The target is a polymerase beta nucleotidyltransferase domain-containing protein from the Patescibacteria group.

Target sequence: MVIKKTTTELAKKFVRDYITYLKKDKKVPIKKAYLFGSYVSNKQRNWSDIDVAIVSDKFKGKVDPYEYLWLNLRDIDVQRGIEPVGFHPKDFINQDPLAWEIKQNGIAIKFDR

Starting antibody Fv, numbered sequentially along each chain: VH: QVQLLESGAVLARPGTSVKISCKASGFKLRAYNMHWVKQRPGQGLEWIGGNNAARGISMYDPKFQGRVTITADTSTSTVFMELSSLRSEDTAVYYCARKFLSTLDYWGQGTLVTVSS VL: DIQMTQSPSSLSASVGDRVTITCKASQDIGNTLSWYQQKPEKAPKSLIYYARVLQDGVPSRFSGSGSGTDYTLTISSLQPEDFATYYCLQTAFQPFTFGGGTKVEIK

Here is the predicted structure of the unmutated complex.
């Protein structure tokens, strides 16, 4: 990339923008967020989906986390390749194989509360 | 129970177009990217493209760009694939599939398209 | 485009055998890989996603491993219903690409 930080840094920027949108516009309380998948390896060159995990109290029983996050993607989030998965904090535990993979190999995203 | 039901087999002439459908039930079409996969007789699987029905955004393998159009009608919970300028190598089974994370977790039964002169 | 090199292209095995099938990606795909089983005249069936997460209803004799560019599907004790063709798929980078398939036949 031209005088760029790595592709992973761009992915983090897109994810923070998505988180800001969820927090401010959709009023989603977010406890934790992770970037995972191909962007963690810092070897992306072209189009790559941005896998992001969102941990939120909003996903307590009444709301399907996957369905909610996907239905609320903006055009720009889809164009950027953001692919979200959601967890209630009680489900984001090591017994869940996907949650374990994200915790072990993902990048925690820092954002304003 | 997630189900994907594709339209019936098609016999087509070279140079024409075909439009096949995939009716989804058991989930909200707007919440998933839907994809199409080609399999020629005795051959492997080949990704064609996909569609985000909520945003109306389609994505395609460049090999099919310009000949394939993937659309969705959320009111009927149906995804469509139209393939134009048909030629003999387009003879194949065409599967629709739902994407969940890194996988195509549910598949239609496949639609055989036969292109004959 | 990401090339997915799947090997072997075919193998013969007996019921009870341990079977391993590999897929090698031409670049790092960040565990964004899935495995499928296809029987003749039928649609593929999802087995494993994110390289190692077992799909619901898939028997525990199926497992996935690997990272980066190298991925393996293992069947710990082959059963009669496991004779099929197996495919890997990477969905990290568009266009999404399948491996060439591995046909598992009864010896």
């Amino acid at each position: 990339m031209v005088i760029k930080k790595t592709t992973t840094e761009l992915a983090k920027k897109f994810v923070r923008d998505y988180i800001t949108y969820l927090k401010k516009d959709k009023k989603v309380p977010i406890k934790k967020a992770y970037l995972f998948g191909s962007y963690v390896s810092n070897k992306q060159r072209n189009w790559s989906d941005i896998d992001v995990a969102i941990v939120s109290d909003k996903f307590k029983g009444k709301v399907d986390p996957y369905e909610y996050l996907w239905l609320n993607l903006r055009d720009i989030d889809v164009q950027r390749g953001i692919e979200p998965v959601g967890f209630h904090p009680k489900d984001f535990i090591n017994q869940d194989p996907l949650a374990w993979e994200i915790k072990q190999n993902g990048i925690a995203i820092k954002f304003d509360r | 129970q997630v189900q994907l039901l594709e339209s019936g087999a098609v016999l087509a002439r070279p140079g024409t177009s075909v439009k096949i459908s995939c009716k989804a039930s058991g989930f909200k079409l707007r919440a998933y990217n839907m994809h199409w996969v080609k399999q020629r007789p005795g051959q492997g699987l080949e990704w064609i493209g996909g569609n985000n029905a909520a945003r109306g955004i389609s994505m395609y393998d460049p090999k099919f760009q310009g000949r394939v159009t993937i659309t969705a009608d959320t009111s009927t919970s149906t995804v469509f694939m139209e393939l134009s300028s048909l030629r003999s190598e387009d003879t194949a089974v065409y599967y629709c599939a739902r994407k969940f994370l890194s996988t195509l977790d549910y598949w239609g039964q496949g639609t055989l398209v036969t292109v004959s002169s | 485009d990401i090339q997915m090199t799947q090997s072997p292209s075919s193998l013969s095995a007996s019921v009870g055998d341990r079977v391993t099938i590999t897929c090698k990606a031409s670049q790092d795909i960040g565990n964004t890989l899935s495995w499928y089983q296809q029987k003749p005249e039928k649609a593929p069936k999802s087995l494993i996603y994110y390289a190692r997460v077992l799909q619901d209803g898939v028997p525990s004799r199926f497992s996935g491993s690997g990272s980066g560019t190298d991925y393996t599907l293992t069947i710990s004790s082959l059963q009669p219903e496991d004779f099929a063709t197996y495919y890997c798929l990477q969905t990290a980078f568009q266009p999404f690409t399948f491996g060439g398939g591995t046909k598992v036949e009864i010896k």

All structures and outcomes described here are computed predictions, with no experiment behind them.

With VH F100R, predicted binding comes out stronger than for the starting design. The phenylalanine in CDR-H3 lies against target Y66. Arginine keeps that contact and adds a salt bridge to target D64, probably because its long side chain offers both a packing surface and a positive tip. VH Y32 also gains a hydrogen bond to target E67. This mutant becomes the running best.

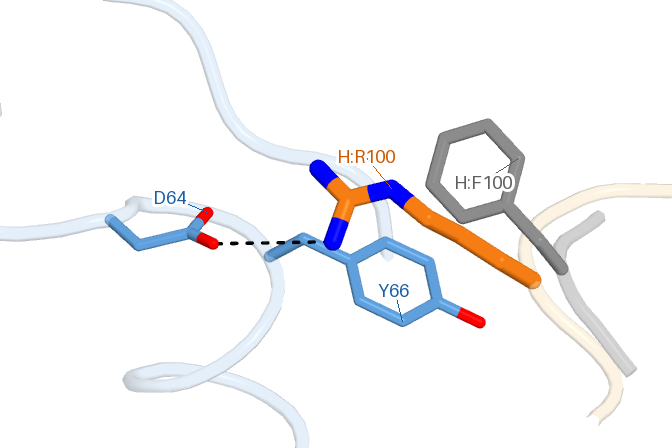
VH F100R beside target D64 and Y66, with the old side chain gray, the new one orange and target residues blue. Here and below, any dashes link polar atoms that lie close in one sampled model; the discussion ignores those that don't recur across predictions.

VH S102K + VL Q94Y is flagged for a predicted gain in affinity. VH S102 has no lasting contact, whereas lysine bridges the target's acidic cluster of D49, D51 and E83. In CDR-L3, glutamine only grazes target D49; tyrosine rests against target W47 and D49, hydrogen-bonds to D49 and pairs backbone to backbone with W47. Either mutation could account for the gain, and both are carried forward.

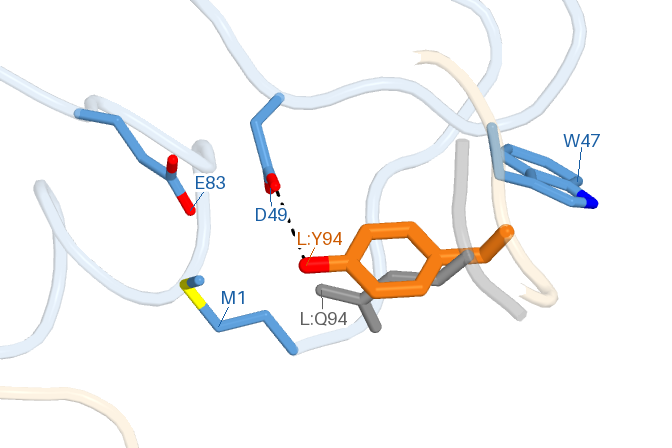
VL Q94Y near target W47, D49 and E83.

If VH L104F + VL T32V + VL Y50F + VL A92G is made, the antibody is expected to bind better. VL V32 settles against target G37, which threonine only brushes. VL F50 preserves the tyrosine's contacts with target F36 and L98, suggesting that the hydroxyl is dispensable. The backbone hydrogen bond from VL 92 moves from target S48 to S38, while VH 104 stays clear of the target. The credit cannot be divided, and all four mutations join the running best.

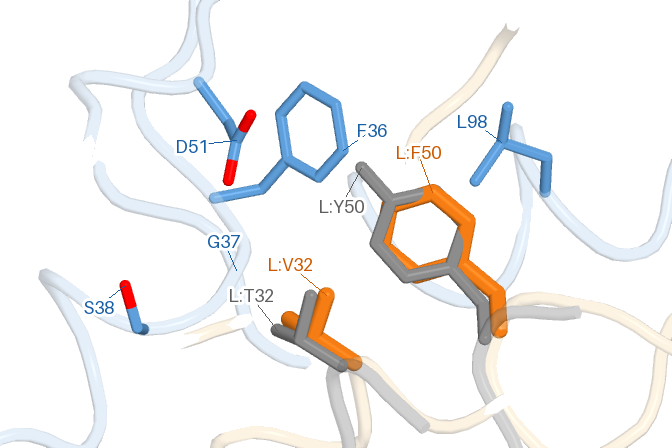
VL Y50F and VL T32V among target F36, G37, S38, D51 and L98.

Here VL Q27N keeps predicted binding steady. The CDR-L1 glutamine lies along target Q44 and hydrogen-bonds to N46, while the shorter asparagine merely skims that loop. These contacts seem to add little, and Q27 stays.

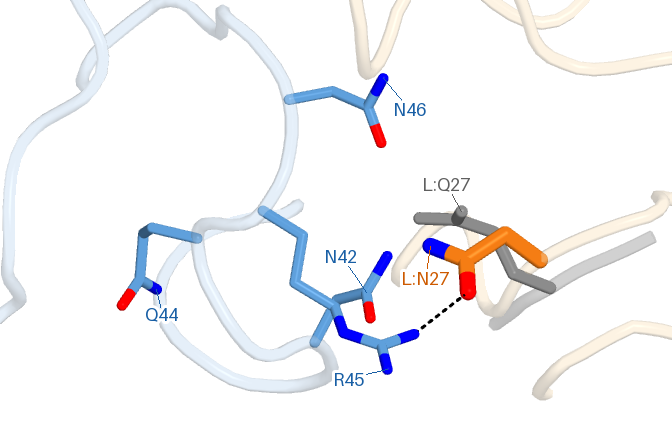
VL Q27N beside target N42, Q44, R45 and N46.

With VL F50L + R52Q + G92S + Y94W, modelled binding comes out weaker than for the running best. In CDR-L2, leucine retains target L98 but loses F36, and glutamine trades a salt bridge to target E101 for a hydrogen bond. The backbone bond from VL 92 returns to target S48, and tryptophan reproduces the contacts of VL Y94. Lost packing is a plausible cause, though no mutation is isolated. None is kept.

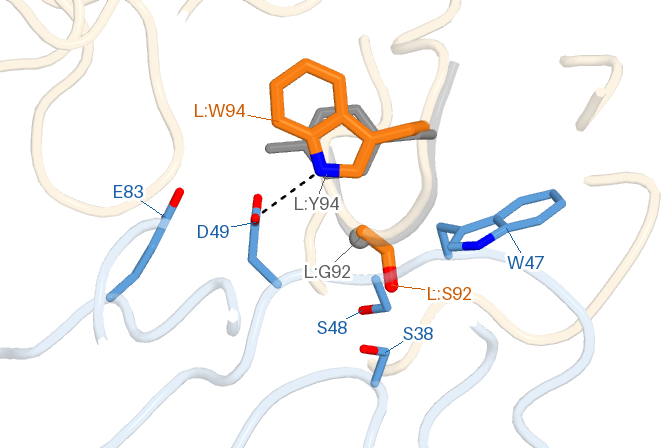
VL Y94W and VL G92S near target S38, W47, S48, D49 and E83.

VH A31N + VH L101N + VL D28R + VL N31T is flagged for a large predicted loss of affinity, and the antibody docks differently. VH 31 leaves target E67 and L71. VH 101 gives up target V85 and its backbone bond to Y66, as might happen when an amide replaces a hydrophobic side chain. VL R28 now pairs with target E101, while VL 31 moves from E101 to P97. The altered pose obscures individual effects, and the mutant is dropped.

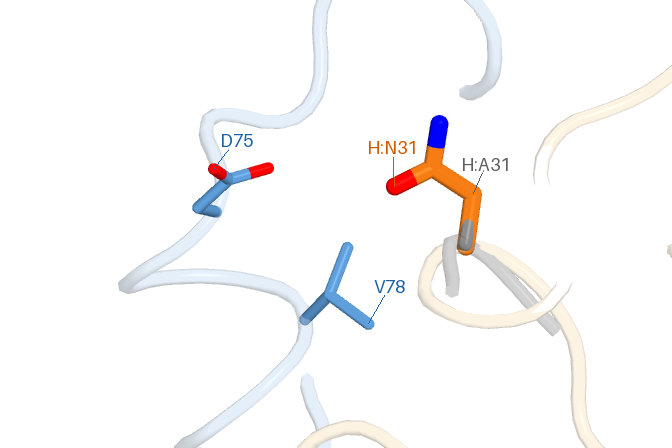
VH A31N near target D75 and V78, with the old binder laid onto the new pose.

If VH I57L + VL D28G + VL F50L + VL Y94T is made, the antibody is predicted to bind worse. VH L57 still meets target V78, and VL G28 forfeits only a glancing contact with target S41. However, VL L50 again misses target F36, and the small VL T94 loses its hold on target W47 and D49. These last two changes are the likelier causes, and the running best stands.

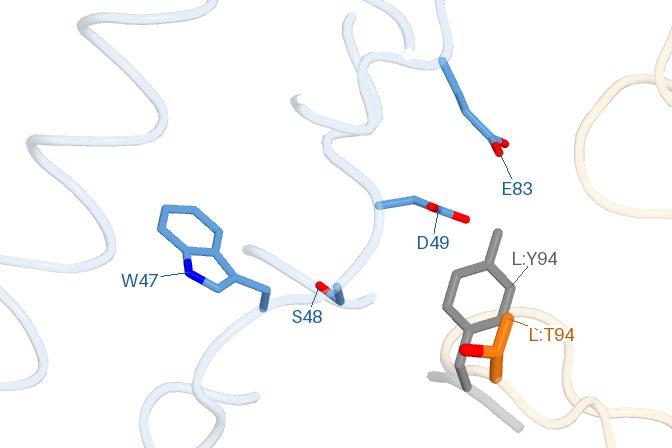
VL Y94T near target W47, S48, D49 and E83.

Here VL D28S leaves computed binding about where it was. Aspartate and serine both just brush target S41, so the charge appears unimportant at this edge of the interface. D28 remains.

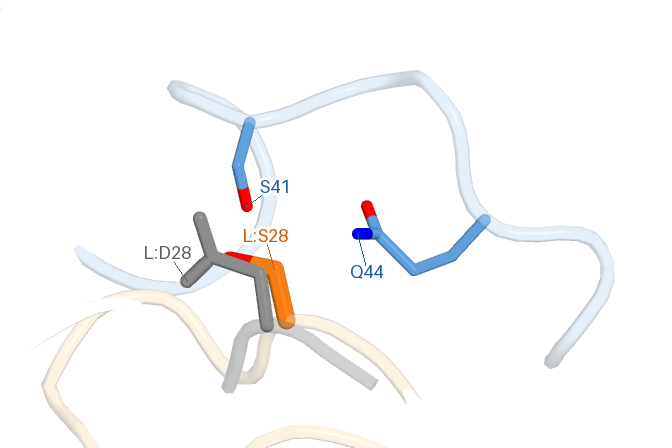
VL D28S beside target S41 and Q44.

With VL F93L, predicted binding comes out about equal to the running best. Leucine keeps target N46 and S48 and exchanges S38 and N42 for Q44, while VL R52 loses its salt bridge to target E101. This polar stretch of the target seems not to require a ring, but the mutation is not adopted.

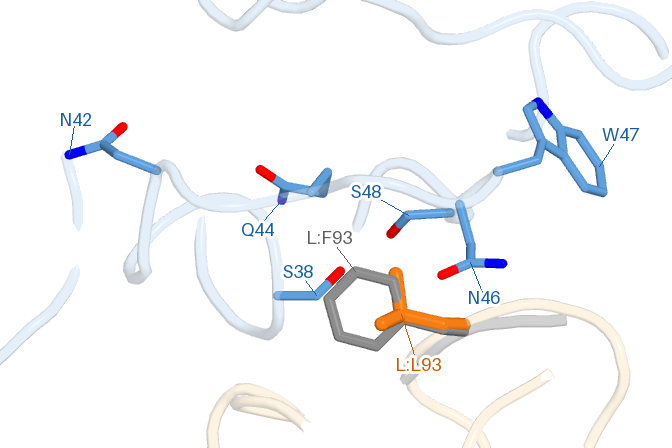
VL F93L among target S38, N42, Q44, N46, W47 and S48.

VL Y94L is flagged for a predicted loss of affinity. Leucine scarcely reaches target W47, and the backbone pairing with it disappears along with the contacts to target D49. Hydrophobicity alone is apparently insufficient: tyrosine and tryptophan, both large rings with a hydrogen-bond donor, are the residues that engage this site. Y94 is retained.

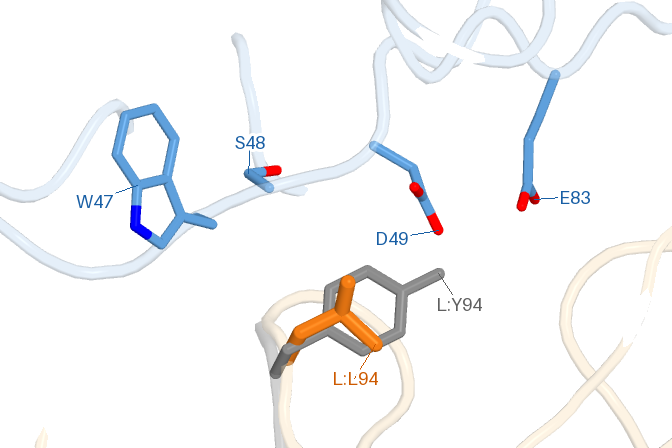
VL Y94L near target W47, S48, D49 and E83.

If VL R52Y is made, the antibody is expected to bind about equally well. Tyrosine replaces the salt bridge to target E101 with a hydrogen bond, and VL N31 loses its own bond to that glutamate. A positive charge therefore looks optional here. R52 stays.

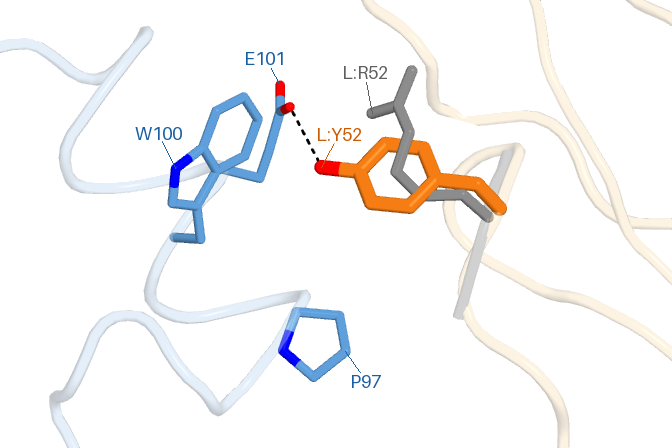
VL R52Y beside target P97, W100 and E101.

Here VH A31D + VL Y94E lowers predicted binding sharply. VH D31 sits close to target E67, and VL E94 approaches target D49 while surrendering the tyrosine's contacts. VH N52 and I57 also lose target V78. Repulsion between carboxylates probably compounds the loss of the ring, although the two mutations cannot be weighed separately. Both are discarded.

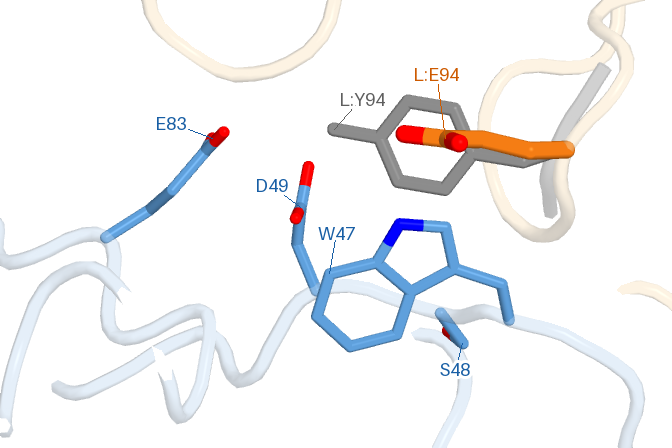
VL Y94E near target W47, S48, D49 and E83.

With VH Y32V, modelled binding comes out weaker than for the running best. The CDR-H1 tyrosine lies against helical target residues Y66 and E67 and hydrogen-bonds to E67. Valine, short and nonpolar, does neither and only grazes target W70. That lost reach likely explains the decline, and Y32 is kept.

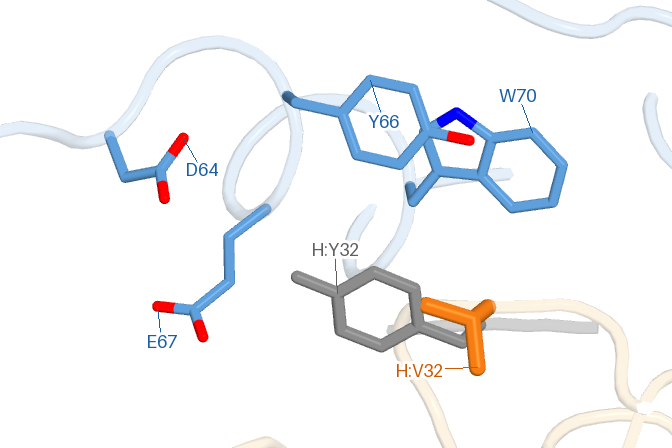
VH Y32V near target D64, Y66, E67 and W70.

VL V32R is flagged for a predicted drop in affinity. Arginine keeps the contact with target G37 and gains a salt bridge to D51, but VL G92 loses its bond to target S38 and VL F93 loses target N42. The bulky side chain may disturb CDR-L3 while adding little at an aspartate already paired with VH K102. V32 remains.

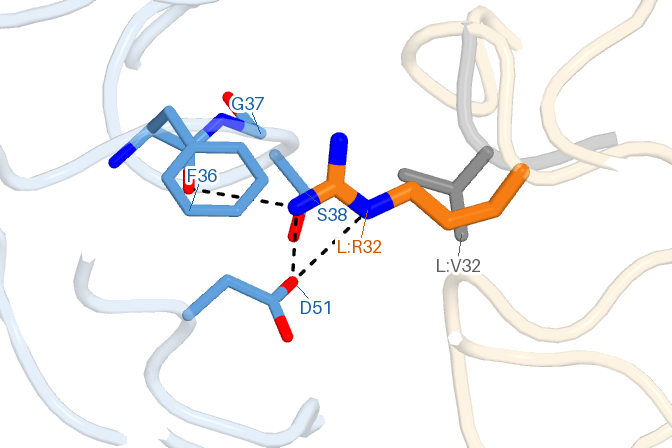
VL V32R among target F36, G37, S38 and D51.

If VL F50M is made, the antibody is predicted to bind about as well as the running best. Methionine spans target F36 and L98 as phenylalanine does and leucine does not, suggesting that reach matters more than aromaticity. F50 stays.

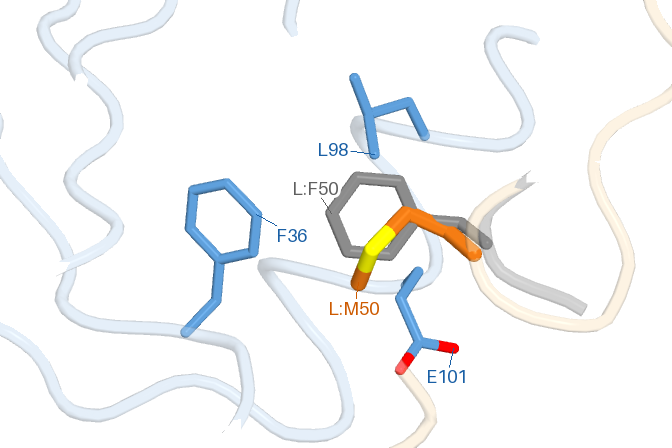
VL F50M beside target F36, L98 and E101.

Here VL R52K + V53M keeps computed binding steady. Lysine preserves the salt bridge to target E101, and methionine extends the valine's contact with target P97 to include L98. The added contact brings no evident benefit, and neither mutation is adopted.

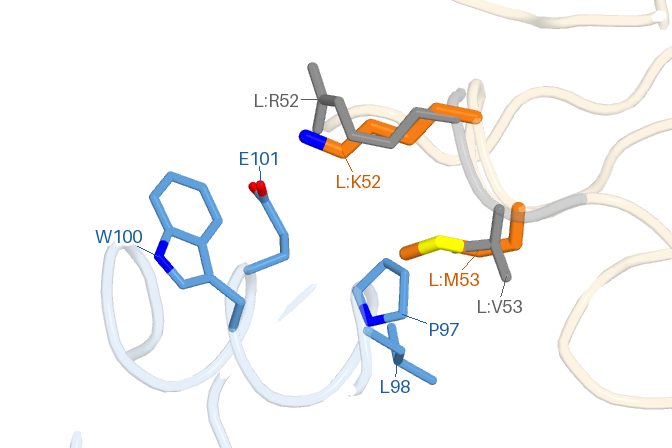
VL V53M and VL R52K near target P97, L98, W100 and E101.

The best design overall combines VH F100R + S102K + L104F with VL T32V + Y50F + A92G + Q94Y. It is predicted to bind far better than the start, through a confidently modelled interface.

Final sequence: VH: QVQLLESGAVLARPGTSVKISCKASGFKLRAYNMHWVKQRPGQGLEWIGGNNAARGISMYDPKFQGRVTITADTSTSTVFMELSSLRSEDTAVYYCARKRLKTFDYWGQGTLVTVSS VL: DIQMTQSPSSLSASVGDRVTITCKASQDIGNVLSWYQQKPEKAPKSLIYFARVLQDGVPSRFSGSGSGTDYTLTISSLQPEDFATYYCLQTGFYPFTFGGGTKVEIK

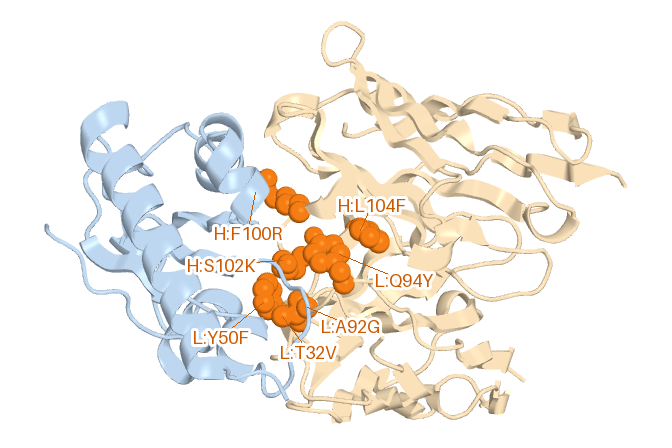
The final complex, with the target pale blue, the binder pale orange and side chains that differ from the start as orange spheres.

The predictions favor a binder that meets this target's acidic residues with a basic CDR-H3: arginine at VH 100 for target D64, and lysines at VH 99 and 102 for the cluster of target D49, D51 and E83. They favor tyrosine at VL 94 against target W47 and D49, and at VH 32 against target Y66 and E67. VL 50 suits phenylalanine or methionine, able to span target F36 and L98, and VL 32 suits a compact residue such as valine. Glycine at VL 92 and leucine at VH 101 belong to the favored design, though neither is tested alone. VL 27, 28, 52, 53 and 93 tolerate some substitutions without predicted gain. The changes to avoid are aliphatic replacements for either tyrosine, acidic side chains facing target D49 or E67, and arginine at VL 32, even though it offers a new salt bridge.